# Side-chain replacements in a minibinder against phosphoribosylglycinamide formyltransferase

The target is phosphoribosylglycinamide formyltransferase from Robiginitomaculum sp.

Target sequence: MPIPNLKNQNQADKVKTAILISGGGSNMAALIKAAQAPNYPAKIVLVISNRPNAGGIAKAEALGIKTICINHKDFKTRKSFEQAMDVVLRGHETELICNAGFMRILSPWFVKRWLGRQLNIHPSLLPKFKGLHTHERAVEAGETEHGCTIHYVDEGMDTGEIIAQAKVGISPEETSVTLAQKVLQQEHILYPAVLETVARSLLTRIQK

Starting binder: MRYVDVSPREKRRMLRFVEKLVREVGSPQLREAFEEIKKFEGPQFVQLYMILLEVLVSRLAEQRRRRRR

Computed backbone of the complex, before any changes:
């Protein structure tokens, strides 16, 4: 029996992961940095931005990750934009997608093609505060707790199966700005941990 | 970046150019991706072609390096 190549052993057991962004990419950066660990079960192979001016593009490039802009404004229809993303993702052999500040609502067609293979992070304790402006809404509602949720993407907005949540307390002097910073710190811890769990689960199924 | 439009004849030439290389790499994902971009026209086709071509060239170079070592 030939002895396996040690180089191939280290790379053969990682889930090829793409990250979708529209903005500054702080969650993306946290995921990329976590994936630098040798035993991390996901490899970040691609970042796609739908906006050419997204600050996350420079961050991903500085961390050595391939970045592609697919500008939704260049496509006549939502479907053709999504087909372009799908083609690029599949051409890079992507097995898992992480939304990290991706601001476009994806159609049922795209969601169905990636069902069970796409993660999103939402800055609230779902099912509370679906949609936008969650920190402001939590403060205005007098909530004493807030946080973030990582869930699978399904056809609904913020309705997919919840994987994990992280909680923060809301102090009496809290503002939406200070609350957003507290939540974001938890996001940067939670998302890499969830990606690790999901990627390891995918590797176990493939080896079955 | 803005991509130039291409004629149907130029599009066919571009696709023929990669055909042998896609077979050499042996990636079903790249083969299907190059097939699927045929649905796009004009600058969007060129954009996707160039993205996939970079993947193809990178995979080919890696594959050839492994055979030398």
């Amino acid at each position: 029996m030939p002895i396996p190549n040690l180089k191939n052993q280290n790379q053969a057991d990682k889930v090829k992961t793409a990250i979708l962004i529209s903005g500054g990419g702080s969650n993306m950066a946290a995921l990329i940095k976590a994936a630098q660990a040798p035993n991390y079960p996901a490899k970040i192979v691609l970042v796609i931005s739908n906006r050419p001016n997204a600050g996350g593009i420079a961050k991903a490039e500085a961390l050595g990750i391939k970045t592609i802009c697919i500008n939704h404004k260049d496509f006549k229809t939502r479907k053709s934009f999504e087909q372009a993303m799908d083609v690029v993702l599949r051409g890079h052999e992507t097995e898992l997608i992480c939304n990290a500040g991706f601001m476009r609502i994806l159609s049922p067609w795209f969601v169905k093609r990636w069902l069970g293979r796409q993660l999103n992070i939402h800055p609230s304790l779902l099912p509370k505060f679906k949609g936008l402006h969650t920190h402001e809404r939590a403060v205005e509602a007098g909530e004493t707790e807030h946080g973030c949720t990582i869930h699978y993407v399904d056809e609904g907005m913020d309705t997919g199966e919840i994987i994990a949540q992280a909680k923060v307390g809301i102090s009496p002097e809290e503002t939406s700005v200070t609350l957003a910073q507290k939540v974001l710190q938890q996001e940067h811890i939670l998302y890499p941990a969830v990606l690790e769990t999901v990627a390891r689960s995918l590797l176990t199924r493939i080896q079955k | 970046m803005r991509y130039v439009d291409v004629s149907p004849r130029e599009k066919r030439r571009m696709l023929r150019f990669v055909e042998k290389l896609v077979r050499e790499v042996g990636s079903p994902q790249l083969r299907e991706a190059f097939e699927e971009i045929k649905k796009f026209e004009g600058p969007q086709f060129v954009q996707l072609y160039m993205i996939l071509l970079e993947v193809l060239v990178s995979r080919l170079a890696e594959q050839r390096r492994r055979r030398r070592r």

All structures and binding effects described here are computed predictions that experiments would have to confirm.

## The faces of binder helices 2 and 3

Trial 1 makes the replacement Q47M in binder helix 3, where Q47 hydrogen-bonds to the backbone of C69 in a target strand. The change is computed to be unfavorable. M47 only grazes target F75, and although binder M1 and Q29 gain contacts, the starting sequence remains the working design. Methionine lacks glutamine's amide, so the lost hydrogen bond is the likely cost.

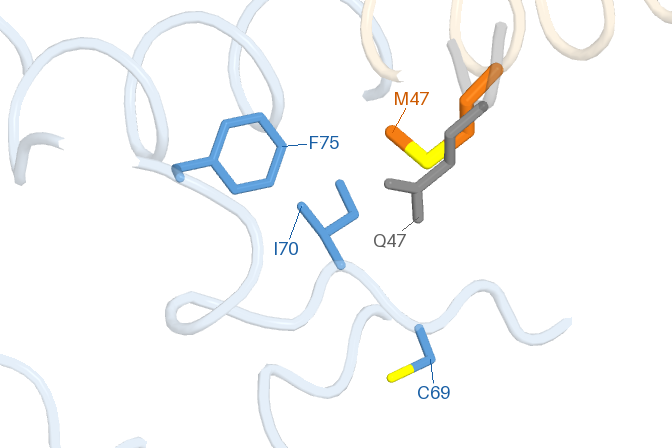
Q47M beside target C69, I70 and F75, with the old side chain gray, the new one orange and target residues blue. Here and below, any dashes link polar atoms that lie close in one sampled model; only those that persist from model to model count as bonds in the text.

Trial 2 combines A33M in helix 2 with L52M and R59K in helix 3. A33 lightly touches target V87 and G91, L52 rests on target V87, and R59 forms a salt bridge with target E93. The calculation strongly disfavors the set. M33 packs against target V87 and K59 keeps the bridge, but M52 has no stable contact. Flexible methionines may fit this helical surface poorly, though no single replacement can be blamed.

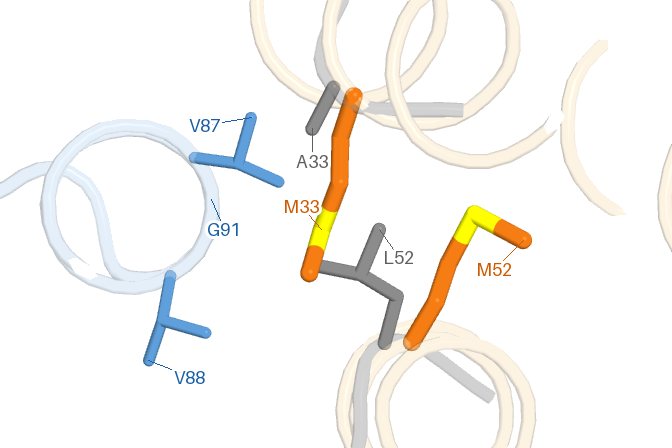
A33M and L52M near target V87, V88 and G91.

Trial 3 introduces E36K in helix 2 and I51V and V55A in helix 3. E36 lies against target V87, I51 against target I68 and V88, and V55 against target H92. The variant is far inferior by the score. K36 reaches target D86, V87 and W109, forming a salt bridge with the aspartate, but sits near positively charged target R113. V51 loses target I68, and A55 merely brushes target G91. Repulsion and thinner hydrophobic packing may outweigh the new bridge.

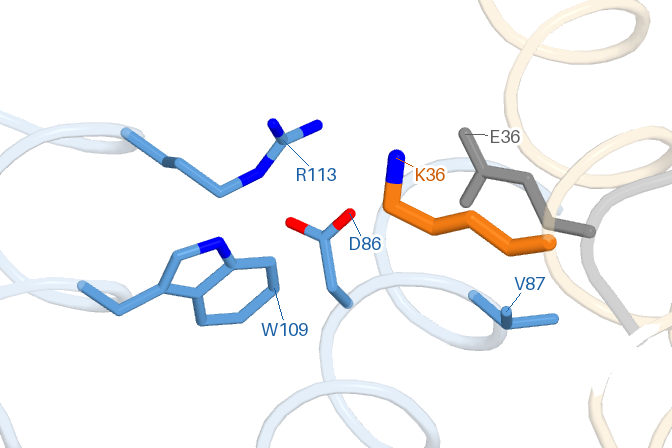
E36K among target D86, V87, W109 and R113.

Trial 4 joins E36N, Q47M and V55A, at positions that touch target V87, the C69 backbone and H92, respectively. This combination is computed to be unfavorable. N36 and A55 only skim the target, and M47 makes no lasting contact. Since Q47M is disfavored alone, it may account for the decline, leaving the effects of its companions unclear.

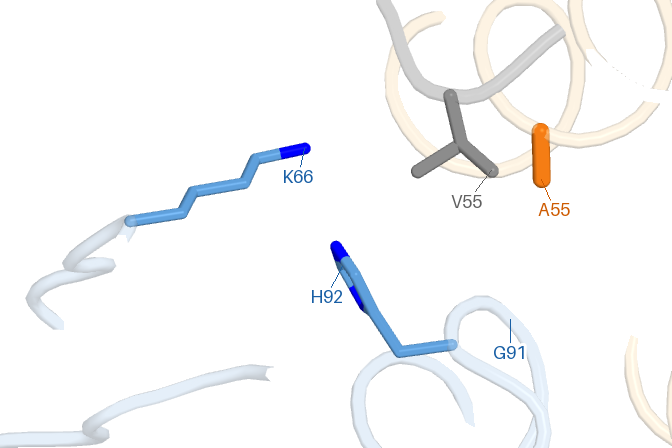
V55A near target K66, G91 and H92.

## Around target G91, H92 and E93

Trial 5 tests L30I in helix 2, where the leucine packs against target G91. The calculation favors it, and the variant becomes the working design. I30 keeps that contact and extends to E93 in the adjoining target loop. Binder Q29 also gains packing on target R90 and hydrogen bonds to the backbone of target E93 and T94. Isoleucine branches closer to the main chain than leucine, a shape that probably suits the shallow surface at the glycine. Some of the Q29 gains also appear in disfavored variants, so they are not a sufficient explanation.

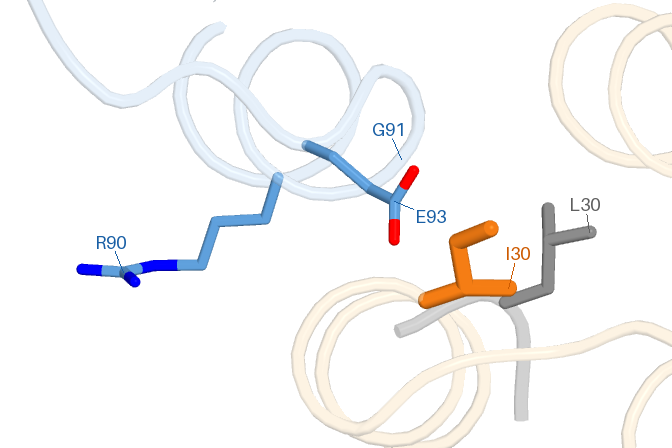
L30I beside target R90, G91 and E93.

Trial 6 adds R2N in the N-terminal loop and V55A and L56V in helix 3. Of the old residues, only V55 holds a steady contact, with target H92. The result is superior by the score, and all three replacements join L30I in the working design. A55 still packs against the histidine, while N2 and V56 make no persistent contact. Binder S27 and R59 gain packing on target E93, although R59 also nears the like charge of target K16. Smaller side chains may let helix 3 settle closer, but V55A also occurs in two disfavored sets, and none of the three can be credited individually.

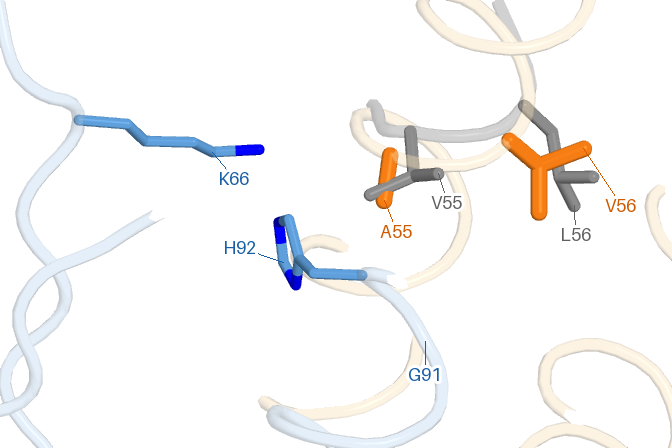
V55A and L56V, shown with target K66, G91 and H92.

Trial 7 makes S27P in the loop before helix 2, where the serine touches and hydrogen-bonds to target E93. The replacement is computed to be highly unfavorable. P27 retains the packing but has no hydrogen to donate. Binder Q29 loses its bond to the target E93 backbone, and binder M1 and E32 lose packing on target D74 and R90. Proline probably removes a useful polar anchor, and may also constrain the start of the helix.

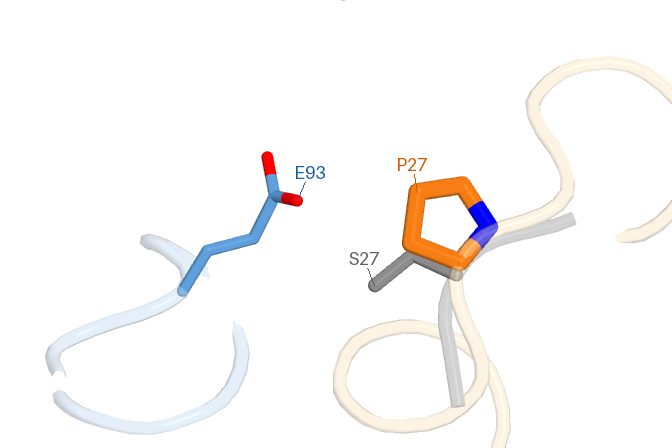
S27P next to target E93.

Trial 8 brings together Q29E, F40G and A55R. Q29 in helix 2 engages target R90, E93 and T94. F40, in the loop between helices 2 and 3, covers target F75, Q83 and A84, and A55 meets target H92. The set is heavily disfavored by the calculation, which finds no reliable binding arrangement. The reasons are therefore conjecture: glutamate could repel target E93, glycine removes an aromatic surface, and arginine may be too large for its site.

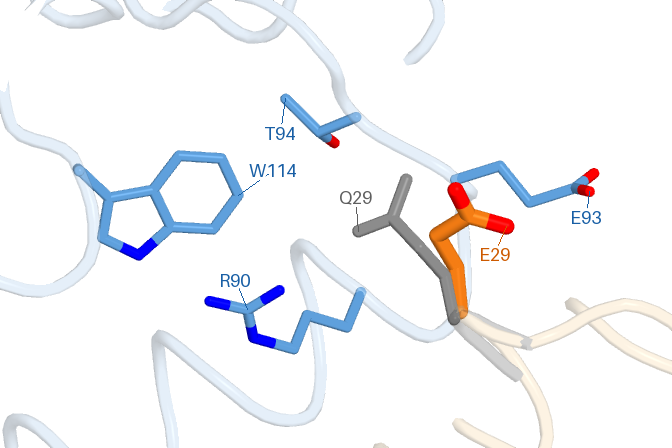
Q29E, with the variant overlaid on the earlier design's pose, near target R90, E93, T94 and W114.

Trial 9 applies Q29I, I30V and R66T. Q29 bonds to the backbone of target E93 and T94, I30 packs on target G91 and E93, and R66, late in helix 3, has no regular partner. By the score, this variant is inferior. I29 touches target R90 and E93 without hydrogen bonding, V30 loses target G91, and T66 makes no steady contact. Binder E32 also loses contacts with target R90 and R113, and Q47 loses its backbone bond. Giving up the amide at 29 and shortening residue 30 plausibly loosens this end of the interface.

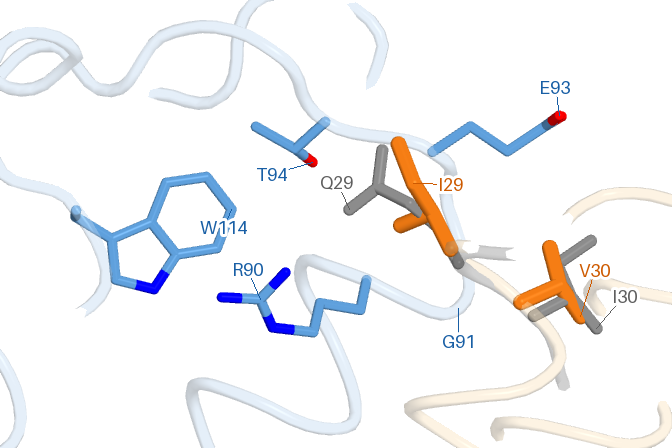
Q29I and I30V near target R90, G91, E93, T94 and W114.

## Along the target helix bearing A84 and V87

Trial 10 examines E36L in helix 2, where the glutamate now only grazes target V87. The computed effect is essentially neutral, so E36 stays. L36 packs on target D86 and V87, and binder F40 and L48 gain contacts, while M1 loses target D74 and Q29 loses its bond to target E93. The gains and losses may cancel, so extra hydrophobic contact need not improve the prediction.

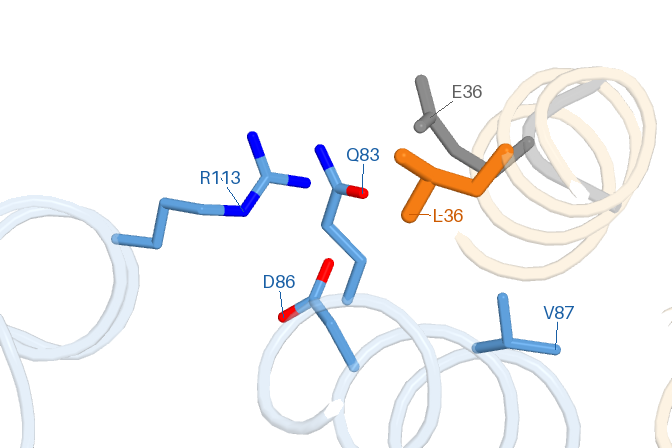
E36L beside target Q83, D86, V87 and R113.

Trial 11 combines I30N, F40Y and R59K. I30 lies on target G91 and E93, F40 on target F75, Q83 and A84, and R59 forms its bridge with target E93. The calculation disfavors this variant by a wide margin. No dependable pose emerges, so contacts cannot explain the result. Adding polar groups at two hydrophobic positions is one possible cause.

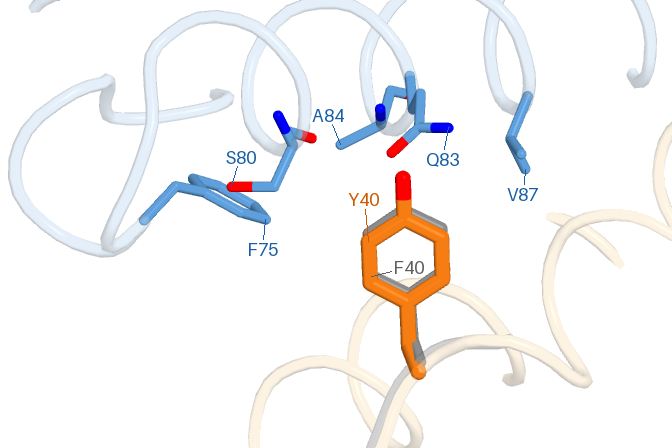
F40Y, with the variant overlaid on the earlier design's pose, near target F75, S80, Q83, A84 and V87.

Trial 12 makes I37L in helix 2, where the isoleucine packs against target V87. The score is about level, and I37 is kept. L37 touches the valine only faintly. Binder Q29 gains a hydrogen bond to target R90, while E32 loses its packing there and its bridge to target R113. These neighbors may compensate for one another, and either hydrophobic isomer appears acceptable.

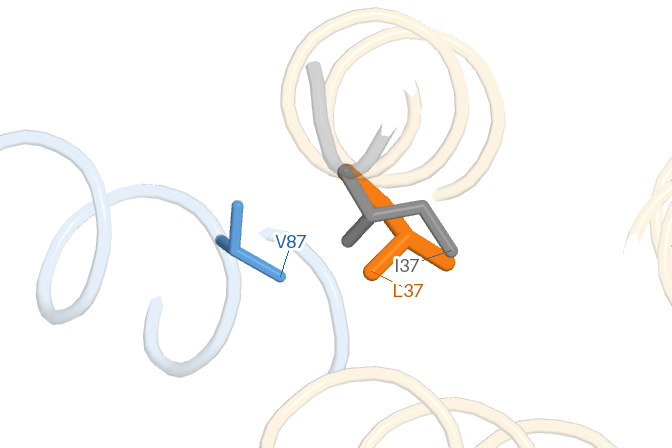
I37L next to target V87.

Trial 13 places Q29Y, I30D and I37Q in helix 2. Q29 and I30 together engage target R90, G91, E93 and T94, and I37 rests on target V87. The set is computed to be very unfavorable. Y29 contacts target Q9 instead of its former partners, while D30 and Q37 scarcely reach target G91 and V87. Binder S27 and A33 lose packing as well, despite gains at L52 and R59. Helix 2 probably loses its fit, with an acid near target E93 a possible further cost.

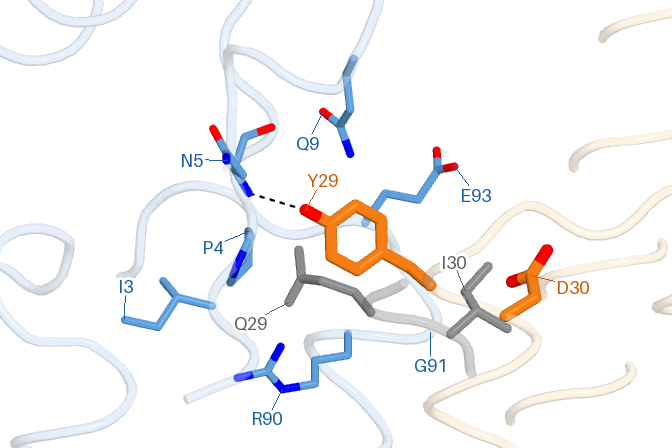
Q29Y and I30D with target I3, P4, N5, Q9, R90, G91 and E93.

## The binder's charged positions and loops

Trial 14 tests F40Y with E54L and A55E. F40 covers target F75, Q83 and A84; in helix 3, E54 forms a salt bridge with target K66 and A55 touches target H92. The outcome is much inferior by the score. Y40 loses target Q83 but hydrogen-bonds to the backbone of target S80 and A84. L54 has no stable partner, E55 takes over the bridge while still touching the histidine, and binder R59 loses packing on target E93. The relocated acid may be awkward to accommodate, but the contacts give no clear explanation.

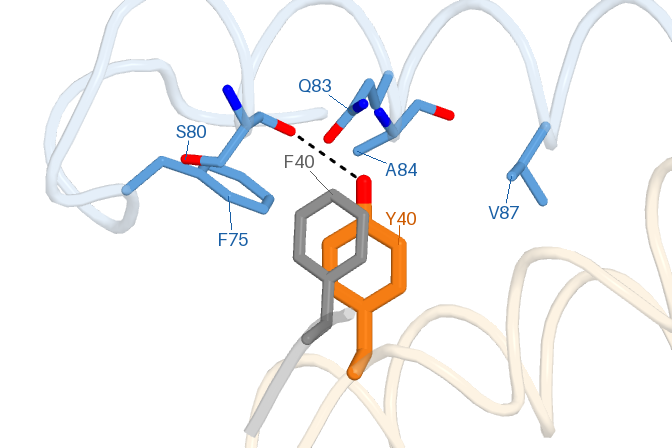
F40Y among target F75, S80, Q83, A84 and V87.

Trial 15 introduces A33L, E36R and R59E. A33 fits against target V87 and R90, E36 brushes target V87, and R59 pairs with target E93. The calculation sharply disfavors the combination and yields no trustworthy pose. Leucine may crowd the helical interface, while the charge reversals could set R36 against target R113 and E59 against target E93.

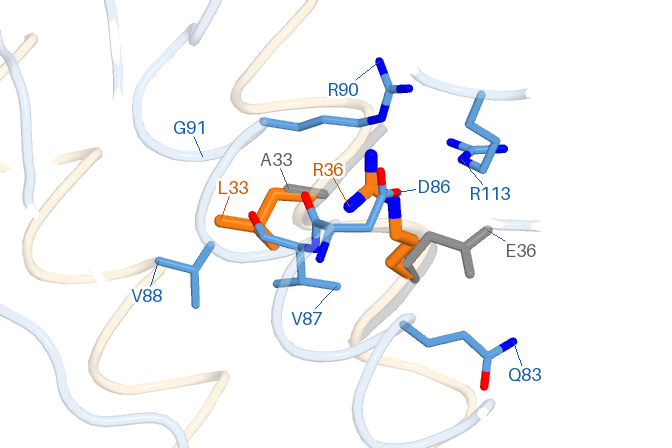
A33L and E36R, with the variant overlaid on the earlier design's pose, near target Q83, D86, V87, V88, R90, G91 and R113.

Trial 16 makes M1L at the binder's N terminus, where methionine rests against target D74. The calculation shows no appreciable preference, and M1 remains. L1 barely reaches the aspartate, suggesting that this peripheral contact contributes little.

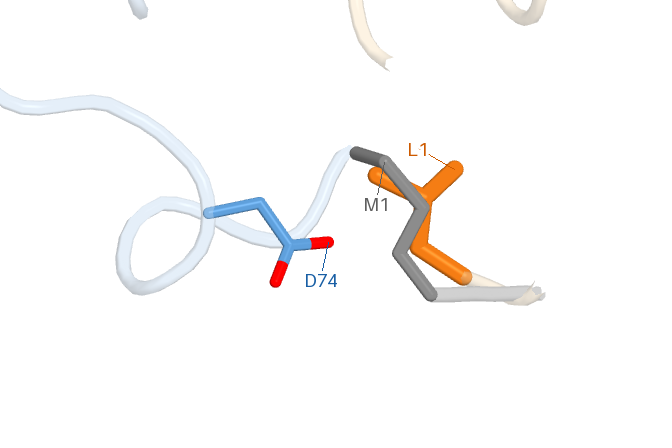
M1L near target D74.

Trial 17 tries M1I at the same contact with target D74. Again the score hardly moves, and the working design is unchanged. I1 has no sustained contact, supporting the inference that this packing is dispensable.

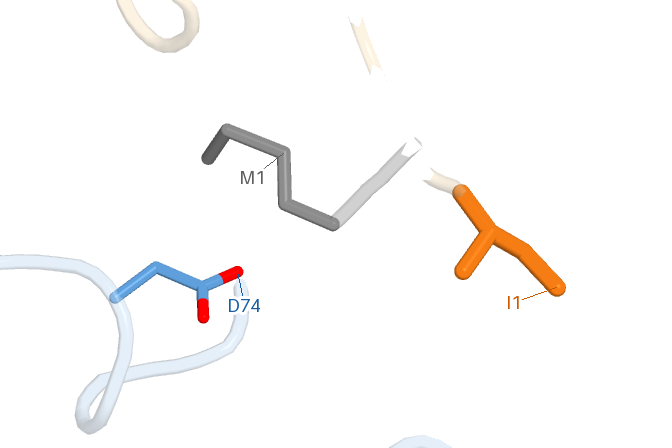
M1I near target D74.

## What the predictions favor at this interface

The best design comes from trial 6 and carries R2N, L30I, V55A and L56V. It is superior to the start by the score, and its interface is predicted with confidence.

Final binder: MNYVDVSPREKRRMLRFVEKLVREVGSPQIREAFEEIKKFEGPQFVQLYMILLEAVVSRLAEQRRRRRR

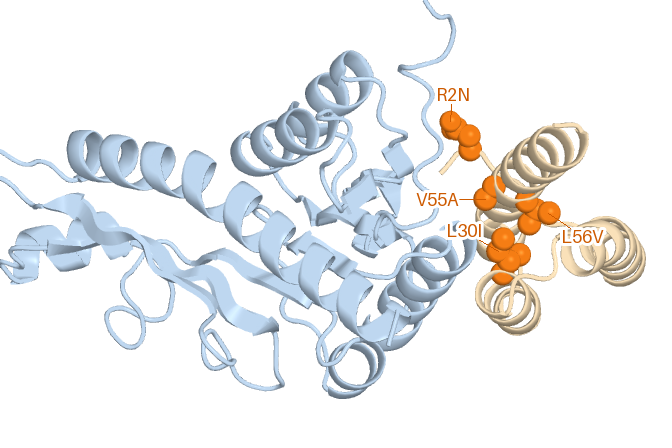
The final complex, with the target pale blue, the binder pale orange and side chains that differ from the start as orange spheres.

The predictions favor a closely fitted hydrophobic center. Binder F40 covers target F75, Q83 and A84, L48 meets target A84, and I51 spans target I68 and V88. Binder A33 and I37 lie on target V87, and a small A55 suffices against target H92. Isoleucine at binder position 30, against target G91 and E93, is the only replacement favored on its own.

Around this center, the calculations favor polar side chains with specific partners. Single replacements support keeping serine at binder position 27, for target E93, and glutamine at 47, for the target C69 backbone. The modelled complex also uses binder Q29 and Q44 for backbone hydrogen bonds, E32 for salt bridges to target R90 and R113, E54 for target K66, and R59 for target E93.

The clearest replacements to avoid are S27P and Q47M. Evidence from combined replacements also cautions against polar residues at binder position 30, bulk at 33 or 55, positive charge at 36, and changes to Q29, F40 or R59, without isolating any of these effects. The hydrophobic replacements tried singly at binder positions 1, 36 and 37 leave predicted binding about the same.